Biochemist: Our target is a glyoxalase/bleomycin resistance protein/dihydroxybiphenyl dioxygenase from Trichococcus: MTTANIMLYVDKVEENADFWKKYLDFKETERFDFGDSISIVLAVSPTCNLQLFNIDFIKKNSPEVAAHKPSLLFDVANFDELHEHFTKDDHPVGDIMMVGDARTFNFPDVDGNYYAVREAKE

The starting binder is a nanobody, numbered sequentially rather than by an antibody scheme: QVQLQESGGGLVQAGGSLRLSCTTSGFTYGIIFISWFRQAPGEEREFVGRISAGDGETRYADSVKGRFTISRDNAKNTFYLQMNSLKTEDTAVYYCAAPTLYRKDDYWGQGTQVTVSS

Computed backbone of the complex, before any changes:
Amino acid sequence: MTTANIMLYVDKVEENADFWKKYLDFKETERFDFGDSISIVLAVSPTCNLQLFNIDFIKKNSPEVAAHKPSLLFDVANFDELHEHFTKDDHPVGDIMMVGDARTFNFPDVDGNYYAVREAKE
Amino acid sequence: QVQLQESGGGLVQAGGSLRLSCTTSGFTYGIIFISWFRQAPGEEREFVGRISAGDGETRYADSVKGRFTISRDNAKNTFYLQMNSLKTEDTAVYYCAAPTLYRKDDYWGQGTQVTVSS
């Protein structure tokens, strides 16, 4: 079985990890300490992970990858609950829109990087 | 996958010098550091120092500061550990390692023996 690992380069690693745990219920599975910087691995699903690194740490130590920014869309079953959760916390969140036959909205992480959510079909 | 090969170990008198090499090959994308570790018989591996794969900043364990220097060949897939003012307690197998963005575990070489005689 193939596992996907997606690298996110962010300003605020711990705050971004807490964000993903809080809203998308991702689970922290590993943490690496490089001295002045940490990296955190979050399970998105059994076969998909996000790995968070500090962007300045990456620019300094592995600059050839620093410009990589993945475009992510999450299919979720709790679509309305999630949108309300962002709204209730006064976290920025896009209006719900139809894209084709699917409801979708965008939201930013703690650093202001935007991602999309699509309502999962039954 | 990156492969690492250490070389340059041997027997040296206390107070002497030795230069170890770590040659990298294979897939090197996403390397963050090249690090040196050492292990004496019956002991755990001990961090010696590292060099940033990006800007070349070095860091060292207190036990070797001022005596050991890590550098990189300009061309380059080879990293060096210059060991000066060697002491008998520096006797160990020396390993290079390369943490990458894509693995939680470092890649390791097979090690090179350094023996410092009094």

What does the site look like?

Structural biologist: The target offers hydrophobic side chains, including Met7, Phe34, Phe53 and Phe57, alongside Asp36 and a largely helical stretch from Lys60 to Val65. All the structures and outcomes here are computed predictions, not measurements.

Biochemist: Does the first substitution, S52G, disrupt association with the target?

Structural biologist: Yes, predicted association is severely disrupted. Binder Ser52, in CDR2, hydrogen-bonds to target Asn61. Glycine has no hydroxyl to offer, which may be why no reliable binding arrangement emerges. The start remains our reference, the best design so far.

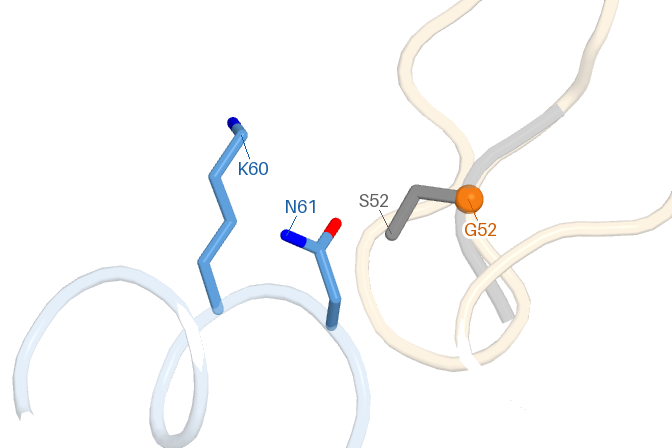
S52G overlaid on the reference pose, with the old side chain gray, the new residue orange, and target Lys60 and Asn61 blue. In every panel, a dashed line is a polar contact in that particular model; the text goes by what most predictions agree on, which may be fewer bonds.

Biochemist: How would you classify the effect of R50L on binding?

Structural biologist: Greatly decreased, in the prediction. Binder Arg50, in CDR2, hydrogen-bonds to the backbone of target Phe34. Leucine's side chain cannot do that, and the variant has no dependable placement.

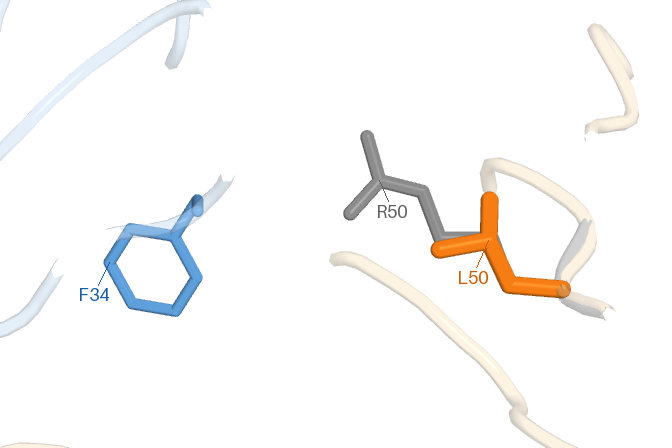
R50L overlaid on the reference pose beside target Phe34.

Biochemist: Could Y29D with D55N give a tighter hold?

Structural biologist: No, a much looser hold is predicted. Binder Tyr29 in CDR1 rests against target Glu64 and Val65, while Asp55 in CDR2 forms a salt bridge with target Lys60. The pair removes a ring and neutralizes that bridging charge, but the resulting pose is uncertain and neither substitution can be singled out.

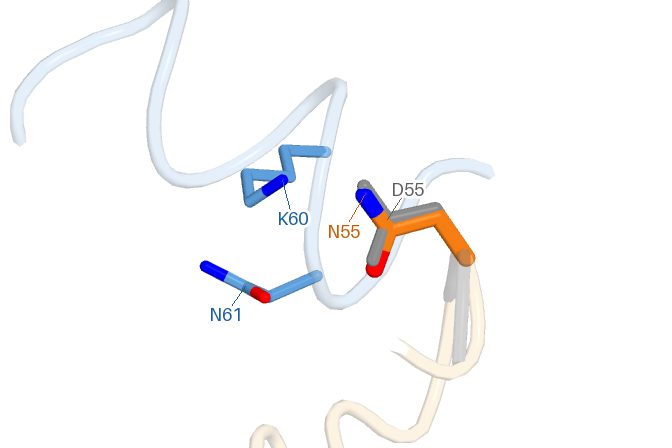
D55N overlaid on the reference pose near target Lys60 and Asn61.

Biochemist: Is the variant with I32L and D55Y a stronger binder than the reference?

Structural biologist: No, it is predicted to be weaker. In CDR1, Leu32 keeps isoleucine's contacts with target Phe34 and Phe57 but loses Asn61. Binder Tyr55 retains the packing and backbone hydrogen bond with target Lys60, but cannot form the salt bridge.

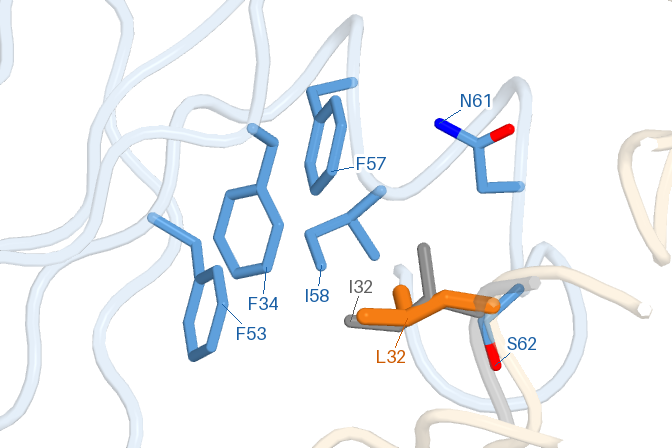
I32L in the double variant, near target Phe34, Phe57 and Asn61.

Biochemist: Does I32L alone disrupt association?

Structural biologist: No, predicted association is promoted, and this becomes the reference. Leu32 meets target Phe34, Phe57 and Asn61 as isoleucine does, perhaps with a better-fitting shape. Binder Arg59 and Leu101 also gain packing against target Asp36 and Met7, respectively. This points to D55Y as the liability in the previous step.

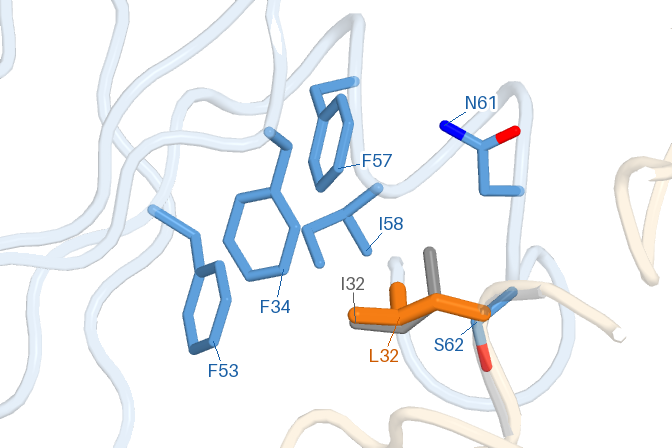
I32L beside target Phe34, Phe57 and Asn61.

Biochemist: Is binding increased, decreased or unchanged by Y29F with L101M?

Structural biologist: Decreased, as modelled. Binder Phe29 keeps target Val65 but trades Glu64 for His68, and binder Gly30 loses its backbone hydrogen bond to Glu64. In CDR3, Met101 retains leucine's contacts with target Met7, Phe53 and Val65, adding Tyr9 and a backbone hydrogen bond to Gln51. Extra contacts need not mean a better design.

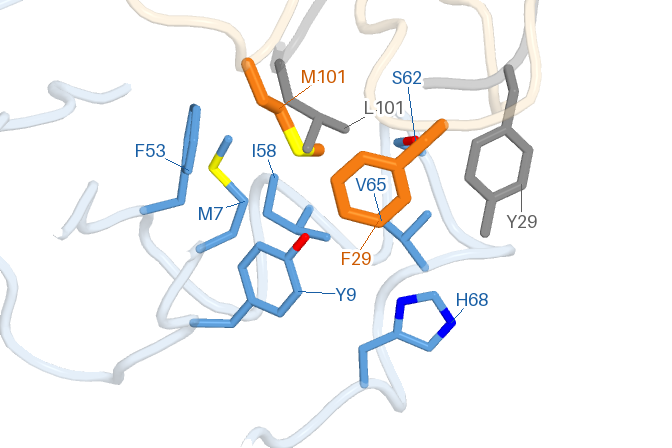
L101M and Y29F with target Met7, Tyr9, Phe53, Val65 and His68.

Biochemist: Could G54A with R59K tighten the hold?

Structural biologist: No, the expected hold is far looser. In the reference CDR2, Gly54 hydrogen-bonds backbone to backbone with target Asn61, and Arg59 pairs with target Asp36. A methyl might crowd the turn, and lysine presents its charge differently, but there is no trustworthy pose to check either idea against.

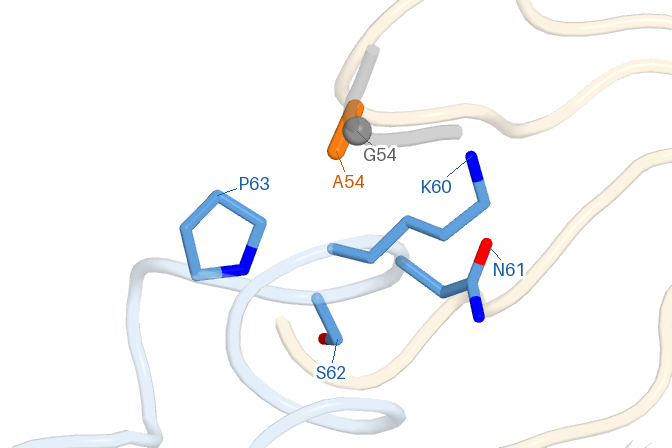
G54A overlaid on the reference pose along target Lys60 to Pro63.

Biochemist: Do Y29K and P99Q make a stronger binder?

Structural biologist: Yes, stronger by prediction, and both are carried forward. Binder Lys29 only grazes target Glu64, giving up tyrosine's packing, while Gln99 in CDR3 lies against target Phe34, where proline has no lasting contact. Binder Glu57, Arg59 and Leu101 lose some packing. Either a positive charge near Glu64 or replacing the rigid proline could help.

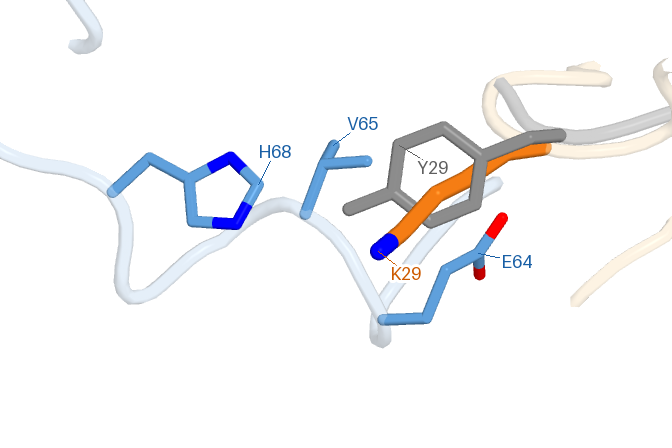
Y29K near target Glu64, Val65 and His68.

Biochemist: Does A53S with D106Y disrupt association?

Structural biologist: No, computed association improves, and both join the reference. Binder position 53 in CDR2 just brushes target Asn61 before and after, and position 106 in CDR3 makes no persistent contact either way. Binder Gln99 even loses its packing against target Phe34, so the contacts do not explain the gain.

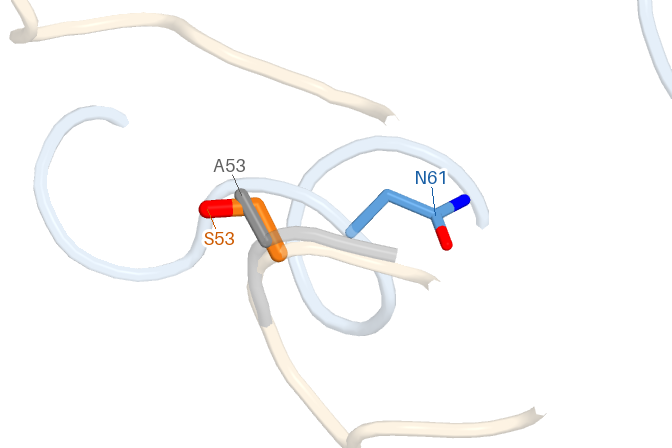
A53S beside target Asn61.

Biochemist: How would you classify D55L with L101G?

Structural biologist: Predicted binding is sharply decreased. The binder gives up both a charge facing target Lys60 and the side chain covering target Met7, Phe53 and Val65. Either loss could matter, and no convincing complex results.

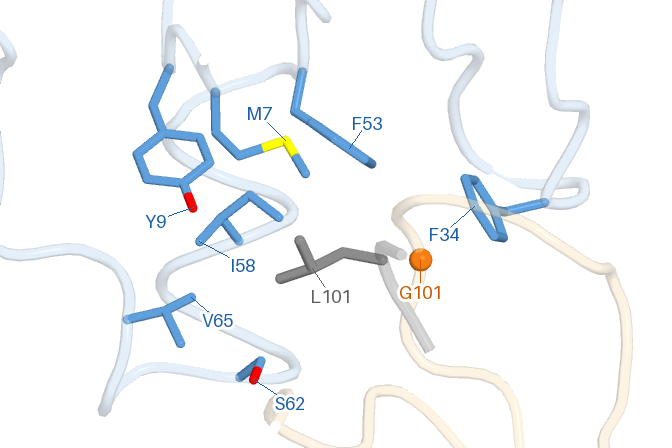
L101G overlaid on the reference pose near target Met7, Phe53 and Val65.

Biochemist: Could G30L with Q99M give a tighter hold?

Structural biologist: No, the modelled hold is much looser. Binder Met99 engages target Phe34 more fully than glutamine, but CDR1 loses the backbone hydrogen bonds from position 30 to target Glu64 and from Ile31 to target Ser62. Leu30 merely skims target Ser62 and Val65, suggesting that glycine lets this loop approach closely.

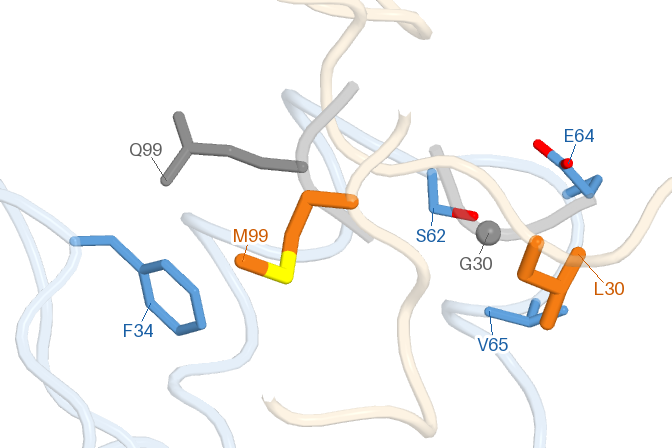
G30L and Q99M with target Phe34, Ser62, Glu64 and Val65.

Biochemist: Is the S53G and L101P variant stronger than the reference?

Structural biologist: No, it is predicted to be far weaker. Binder position 53 stays in marginal contact with target Asn61, while Pro101 keeps only target Phe53, losing Met7 and Val65. Binder Tyr102 also leaves Met7, and the hydrogen bond to target Ser62 passes from Ile31 to Gly30. Proline may lack the reach or distort CDR3.

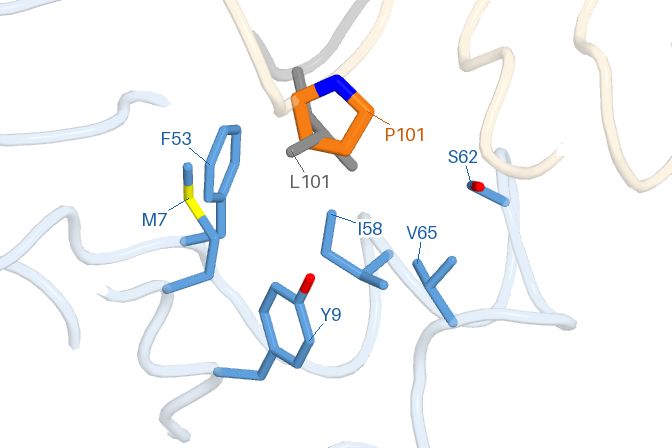
L101P near target Met7, Phe53 and Val65.

Biochemist: Do L32H and F33H disrupt association?

Structural biologist: Yes, severely, according to the prediction. Both original CDR1 residues sit against target Phe57 and Asn61, with Leu32 also reaching Phe34. Polar histidines probably suit this aromatic patch poorly, though the variant cannot be placed with confidence.

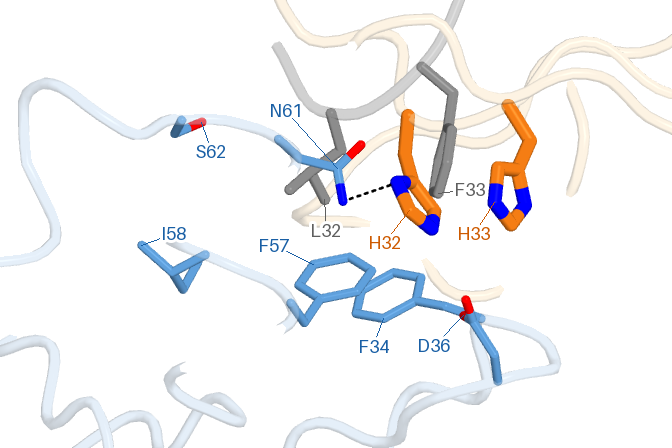
L32H and F33H with target Phe34, Phe57 and Asn61.

Biochemist: Does S52T with K104L increase binding, decrease it or leave it unchanged?

Structural biologist: It greatly decreases predicted binding. Binder Ser52 hydrogen-bonds to target Asn61 and the Lys60 backbone, whereas Thr52 scarcely meets Asn61. In CDR3, Leu104 keeps lysine's contact with target Phe32 and adds Phe34 and Phe53. But the nanobody shifts, losing its CDR1 backbone hydrogen bonds and bringing its Asp105 near the similarly charged target Glu30.

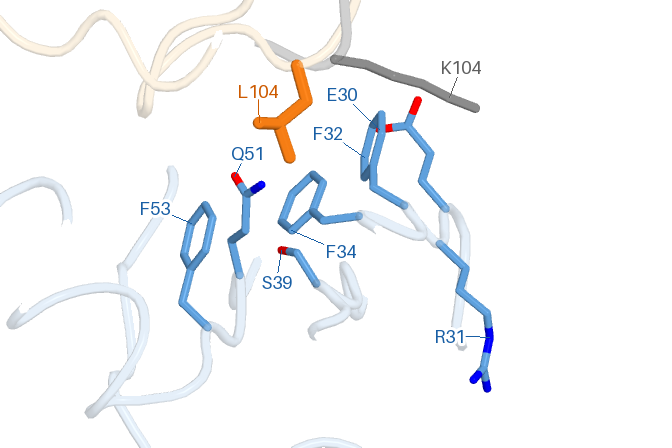
K104L near target Glu30, Phe32, Phe34 and Phe53.

Biochemist: Could S52F with R59Y tighten the hold?

Structural biologist: No, a far looser hold is expected. Bulky rings replace the binder's small hydrogen-bonding serine and its positive partner for target Asp36. Crowding and lost polar contacts are both plausible, but no clear pose emerges.

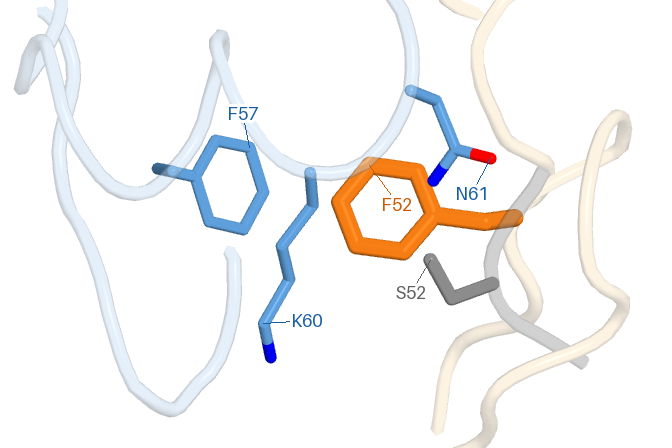
S52F overlaid on the reference pose near target Phe57, Lys60 and Asn61.

Biochemist: Do E57F and R59K make a stronger binder?

Structural biologist: No, a weaker one, as computed. In CDR2, Glu57 and Arg59 form salt bridges with target Lys60 and Asp36, respectively. The new phenylalanine finds no stable partner and the lysine hardly reaches Asp36, so keeping a charge does not guarantee keeping its bridge.

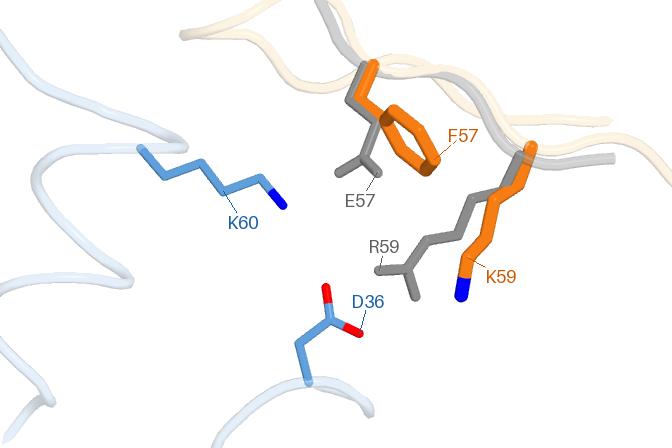
E57F and R59K with target Asp36 and Lys60.

Biochemist: Which design comes out best?

Structural biologist: The one carrying Y29K, I32L, A53S, P99Q and D106Y, predicted to be far better than the start, with a confidently modelled interface: QVQLQESGGGLVQAGGSLRLSCTTSGFTKGILFISWFRQAPGEEREFVGRISSGDGETRYADSVKGRFTISRDNAKNTFYLQMNSLKTEDTAVYYCAAQTLYRKDYYWGQGTQVTVSS

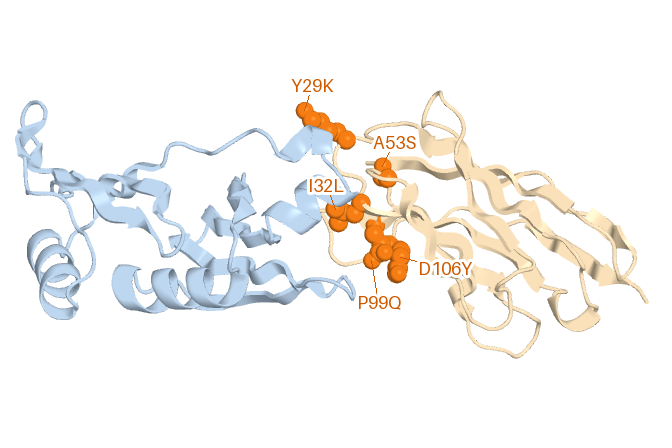
The final complex, with the target pale blue, the binder pale orange, and side chains differing from the start as orange spheres.

Biochemist: So what does this target want from a binder?

Structural biologist: The predictions favor hydrophobic Leu32 and Phe33 around target Phe57, and Leu101 across target Met7, Phe53 and Val65. Binder Tyr102 and Lys104 add packing against target Met7 and Phe32, while Gly30 and Ile31 offer their backbones to target Glu64 and Ser62.

In CDR2, they favor small Ser52 and Gly54 beside target Asn61, acidic Asp55 and Glu57 facing target Lys60, and Arg50 and Arg59, which both pair with target Asp36 in the final model.

Binder positions 29, 53, 99 and 106 accept change, though their individual contributions are unresolved. The predictions disfavor variants that remove the salt bridges, enlarge the residues at 30, 52 or 54, drop the Ser52 hydroxyl, or make the hydrophobic anchors shorter or more polar, with most of that evidence coming from paired substitutions.